Substitutions in a minibinder against a DUF1902 protein

The target is a DUF1902 domain-containing protein from Xanthomonadaceae.

Target sequence: MAIFRVGNIKWETGGECPVLPNDVMVECADEADIADALSDRHGWLVIDFVVLDKAESSTAANCARSAR

Starting minibinder: SNNSMSAAERKLAFMHILRMLSTLINMLRRGKTSPQRAEKNANALQTRIDELKAAGGDPEYLRILRDALRTARRLIAEAKAAQ

All structures and binding outcomes here are computed predictions, not laboratory measurements.

Round 1. What does N41R do in the binder's second helix? Prediction: The variant comes out behind. Asn41 rests against the target's Leu45, whereas the arginine variant cannot be placed reliably. A long, charged side chain may fit poorly beside that leucine. The starting design remains the parent sequence.

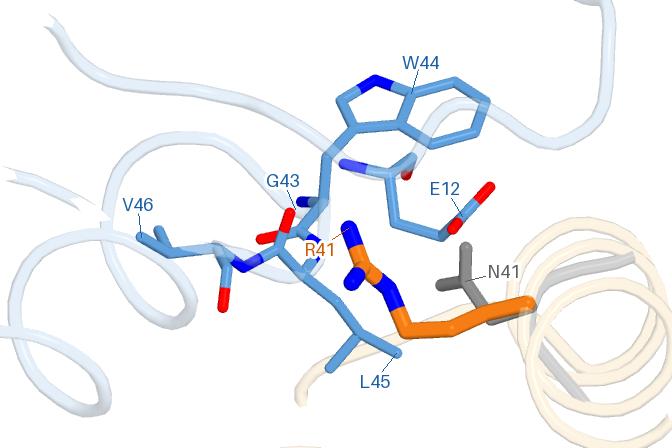
N41R, overlaid on the parent's pose near target Gly43, Trp44 and Leu45, with the old side chain gray, the new one orange and target residues blue. In every panel, a dashed line is a polar contact in that particular model; the text goes by what most predictions agree on, which may be fewer bonds.

Round 2. How does R30F, in the first helix, fare? Prediction: Predicted binding is essentially unchanged. Arg30's salt bridge to target Asp40 disappears, and phenylalanine finds no lasting partner. Binder Met20 loses target Val46 and Ile47, but binder Met27 and Thr33 gain contact with Gly43, perhaps compensating. The parent sequence stays.

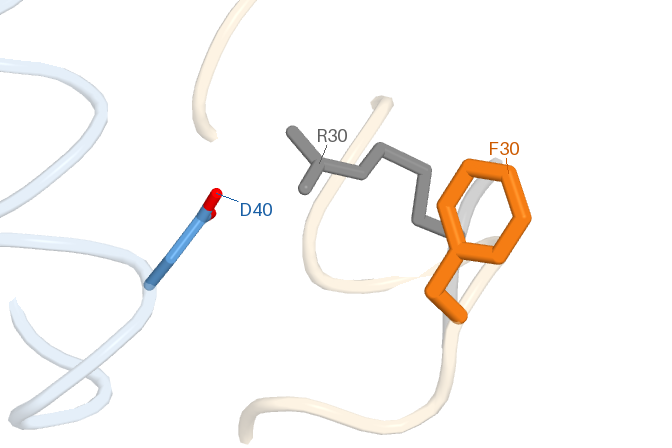
R30F beside target Asp40.

Round 3. What follows from R19I in the first helix? Prediction: Predicted affinity decreases. Arg19 only grazes target Ala35, Ile47 and Phe49, yet isoleucine leaves the binding position uncertain. Such light contacts do not explain the loss. The substitution is dropped.

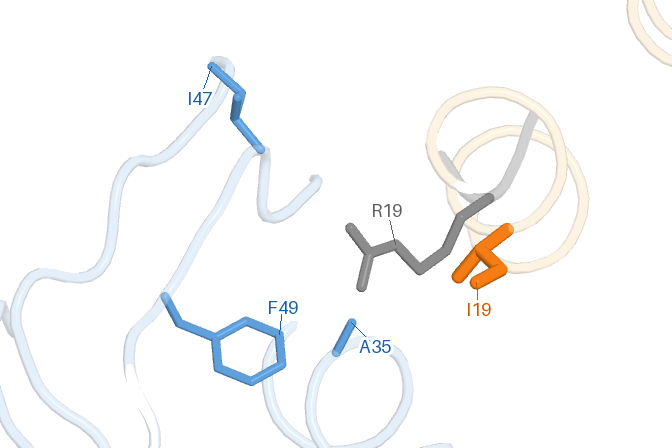
R19I with target Ala35, Ile47 and Phe49.

Round 4. What about R19Y+L45R, one substitution in each helix? Prediction: This is a poorer predicted binder, and is set aside. No dependable arrangement emerges. The pair removes Arg19 and puts a charge where the binder's Leu45 meets the target's Leu45; either could be responsible.

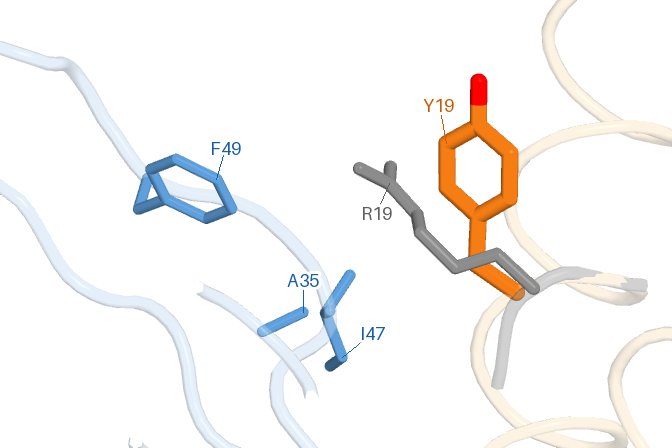
R19Y, overlaid on the parent's pose near target Ala35, Ile47 and Phe49.

Round 5. How does H16K, in the first helix, compare? Prediction: It is predicted to strengthen binding. His16 merely brushes target Ile47 and Asp48, while lysine forms a salt bridge with Asp48. Its longer reach and dependable positive charge probably suit this acidic loop residue. H16K enters the parent sequence.

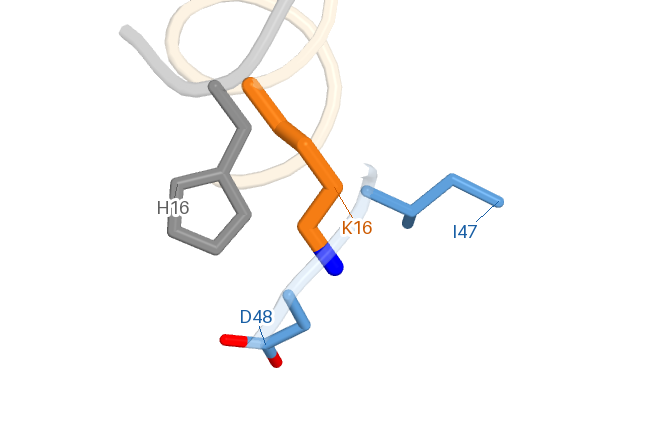
H16K beside target Ile47 and Asp48.

Round 6. What does N41S+L45F do in the second helix? Prediction: Predicted binding is reduced. Phenylalanine keeps the contact with target Leu45, but serine, shorter than asparagine, scarcely reaches it, and binder Ala44 loses target Glu12. Looser packing is a plausible cause, though the substitutions cannot be judged separately. Neither is kept.

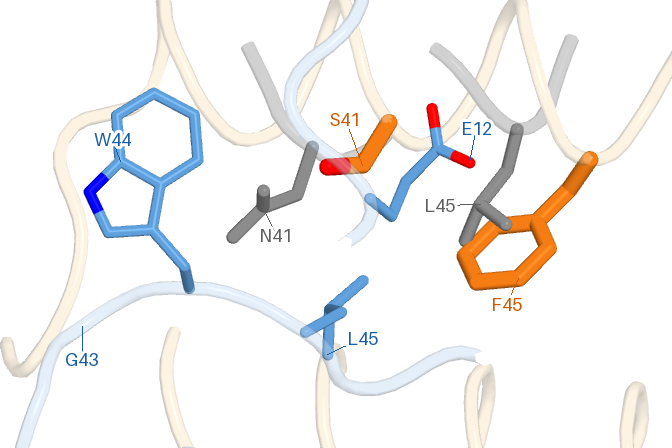
N41S+L45F with target Glu12, Gly43, Trp44 and Leu45.

Round 7. How does M27R, in the first helix, fare? Prediction: The variant comes out ahead and becomes the parent sequence. Methionine simply lies against target Ser39. Arginine retains that contact, hydrogen-bonds to the Ser39 backbone and forms a salt bridge with Asp40. Its long stem and charged tip appear well matched to this acidic target helix.

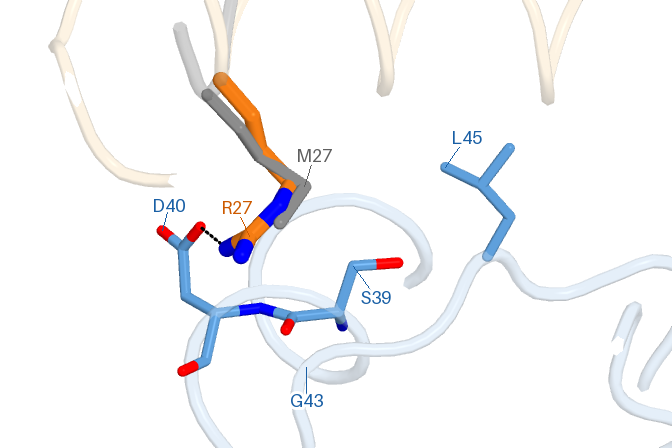
M27R with target Ser39, Asp40, Gly43 and Leu45.

Round 8. What follows from R19M? Prediction: Predicted affinity decreases sharply. In this parent, Arg19 sits against target Ala35 and Phe49 and hydrogen-bonds to the Ile47 backbone. Methionine preserves the packing but cannot donate that bond, suggesting that arginine's polar tip matters. Binder Thr23 also loses packing against target Asp36. Arg19 stays.

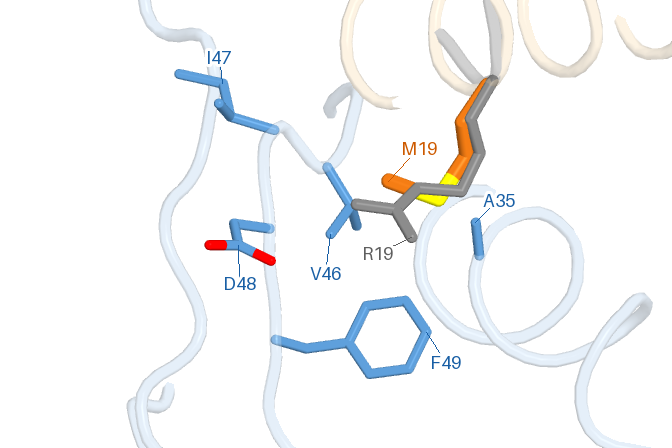
R19M near target Ala35, Ile47 and Phe49.

Round 9. What about R19H+R30K, both in the first helix? Prediction: The pair comes out far behind and is discarded. His19 gives up arginine's contacts and only skims target Ala32 and Asp36, while Lys30 fails to hold the salt bridge to Asp40. Round 8 makes the loss of Arg19 a likely cause, but R30K may contribute.

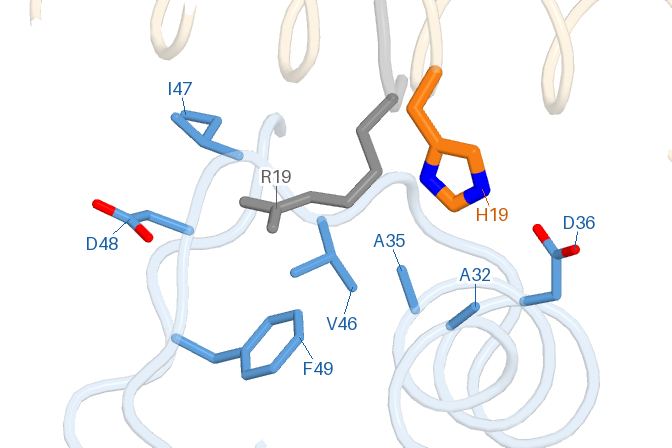
R19H near target Ala32, Ala35, Asp36 and Ile47.

Round 10. How does N26Q+R27K, in the first helix, compare? Prediction: It is a much poorer predicted binder. Gln26, like asparagine, hardly meets target Asp36. Lys27 keeps the bonds to Ser39 and Asp40 but loses the packing on Ser39, and binder Arg30 lets go of Asp40. Charge alone may be insufficient at position 27, although N26Q could share the blame. The parent sequence stands.

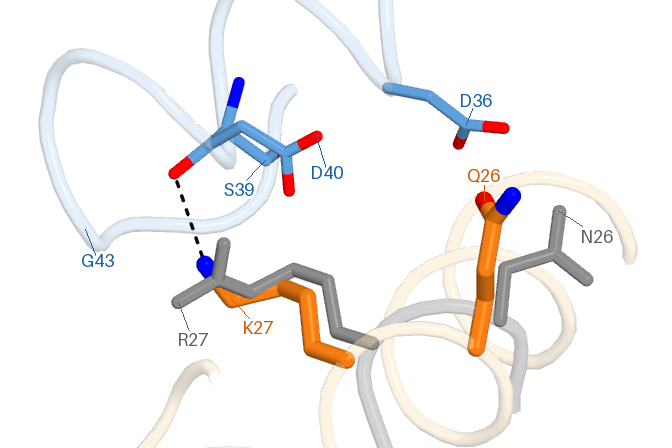
N26Q+R27K with target Asp36, Ser39, Asp40 and Gly43.

Round 11. What does R48K do in the second helix? Prediction: It is predicted to weaken binding greatly. Both arginine and lysine form a salt bridge with target Glu12, so the contacts leave the drop unexplained. Arg48 is retained.

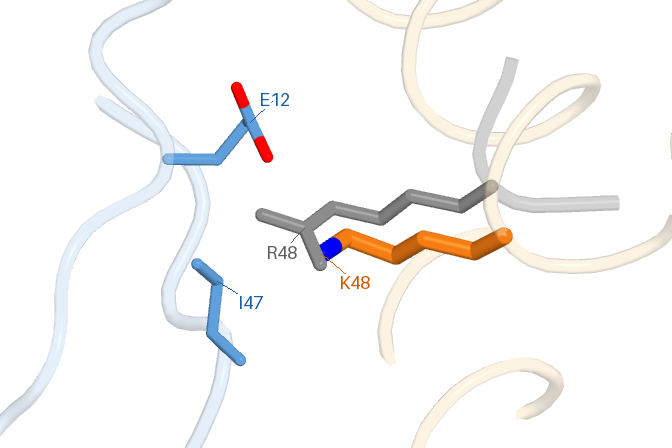
R48K beside target Glu12 and Ile47.

Round 12. How does R27Y fare? Prediction: Predicted binding is greatly reduced. Arg27 engages target Ser39 and Asp40, but the tyrosine variant has no trustworthy placement. A rigid, uncharged ring probably cannot reproduce arginine's reach and charge pairing. The substitution is dropped.

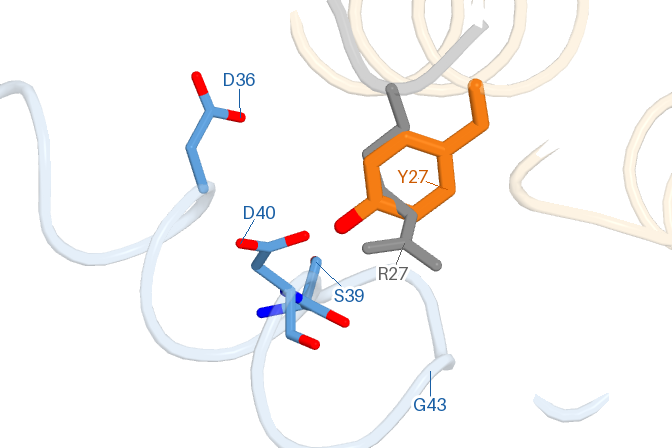
R27Y near target Asp36, Ser39, Asp40 and Gly43.

Round 13. What follows from N41Q? Prediction: Predicted affinity increases substantially. Glutamine keeps asparagine's contact with target Leu45 and adds a hydrogen bond to the Gly43 backbone, probably because an extra methylene brings its amide within reach. Binder Leu45 regains contact with target Leu45, although binder Lys40 loses its salt bridge to Glu16. N41Q joins the parent sequence.

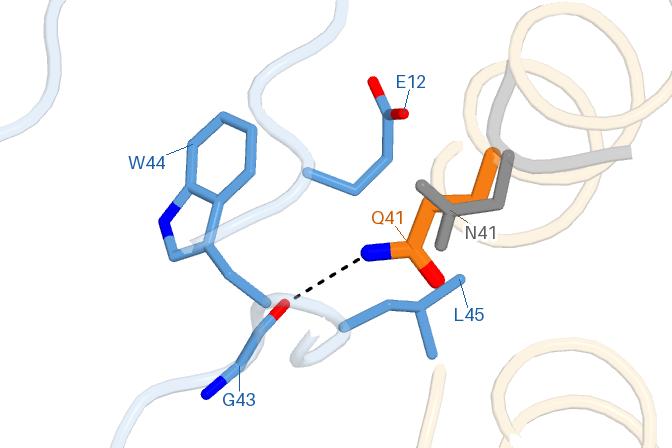
N41Q with target Glu12, Gly43, Trp44 and Leu45.

Round 14. What about T23I+R37M, one substitution in each helix? Prediction: Predicted binding is improved. Ile23 gives up threonine's hydrogen bond to target Asp36 but extends its packing from Asp36 and Leu45 to Ala35. Met37 stays against target Trp44 without arginine's bond to the Gly43 backbone. Binder Arg30 and Lys40 gain salt bridges to Asp36 and Glu16, respectively, while binder Arg19, Asn26 and Leu45 lose contacts. Better nonpolar packing may help, but neither substitution can be credited alone. Both are carried forward.

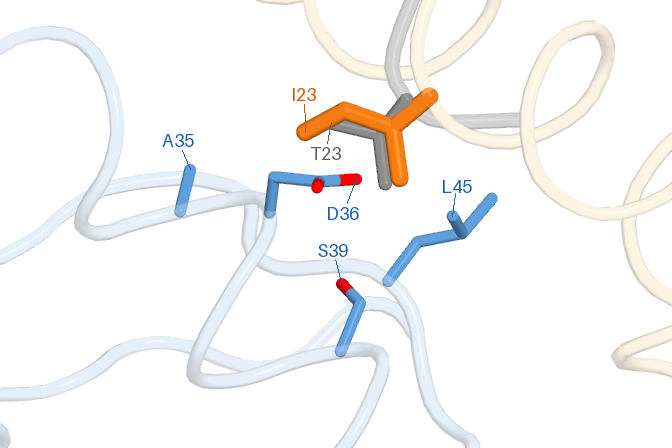
T23I with target Ala35, Asp36, Ser39 and Leu45.

Round 15. How does R48H compare? Prediction: Predicted affinity is about the same. Arg48 lies against target Glu12 and Ile47 and forms a salt bridge with Glu12; histidine offers just a hydrogen bond to Glu12. Together with the lysine result, this suggests that charge is not the deciding feature here. The parent sequence stays.

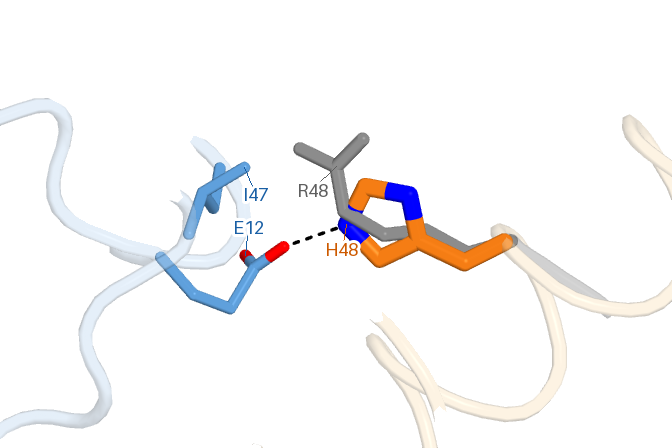
R48H beside target Glu12 and Ile47.

Round 16. What does Q41F do? Prediction: The variant comes out well behind. Phenylalanine contacts target Trp44 and Leu45 but cannot make glutamine's hydrogen bond to Gly43. Binder Arg30 also loses Asp36, and Arg48 its packing on Glu12. Nonpolar bulk seems a poor replacement for a well-placed amide. Gln41 is retained.

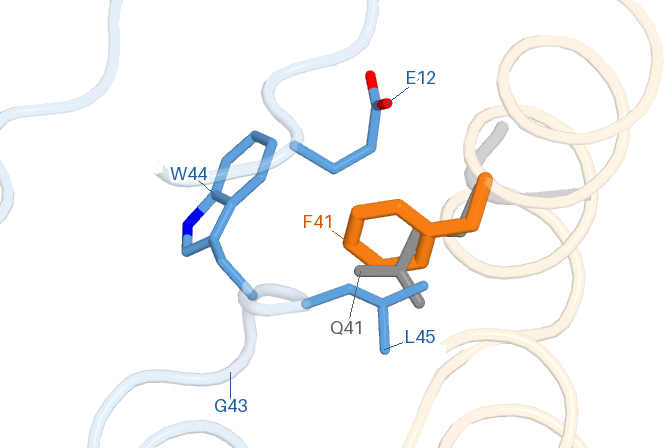
Q41F with target Glu12, Gly43, Trp44 and Leu45.

The best design, from round 14, carries H16K+T23I+M27R+R37M+N41Q. It is a far better predicted binder than the starting design, with a confidently modelled interface.

Final sequence: SNNSMSAAERKLAFMKILRMLSILINRLRRGKTSPQMAEKQANALQTRIDELKAAGGDPEYLRILRDALRTARRLIAEAKAAQ

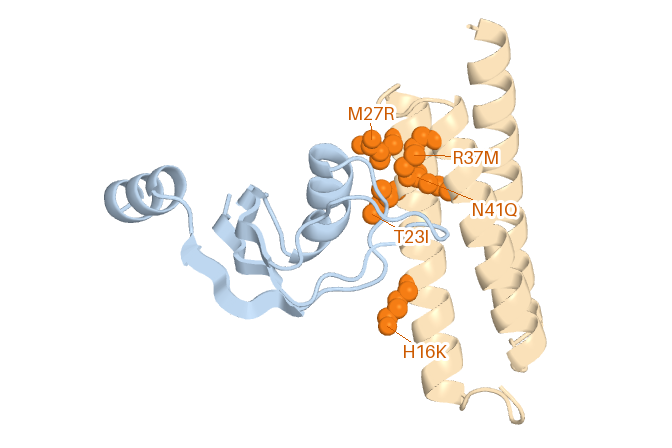
The final complex, with the target pale blue, the binder pale orange and the substituted side chains as orange spheres.

The predictions favor a nonpolar core bordered by positive charges and backbone hydrogen bonds. Binder Met20, Ile23 and Leu24 cover target Leu45, and Met37 rests on Trp44, though none of these is varied alone. Around them, the favored residues are lysine at position 16 for target Asp48, arginine at 19 for the Ile47 backbone, arginine at 27 for Ser39 and Asp40, and glutamine at 41 for the Gly43 backbone. Binder Arg30, Lys40 and Arg48 meet further acidic residues, but position 30 tolerates phenylalanine in the starting design, and position 48 accepts histidine.

The predictions argue against replacing Arg19, placing tyrosine at 27, or using arginine or phenylalanine at 41. They also caution against treating lysine as interchangeable with arginine, most clearly at position 48.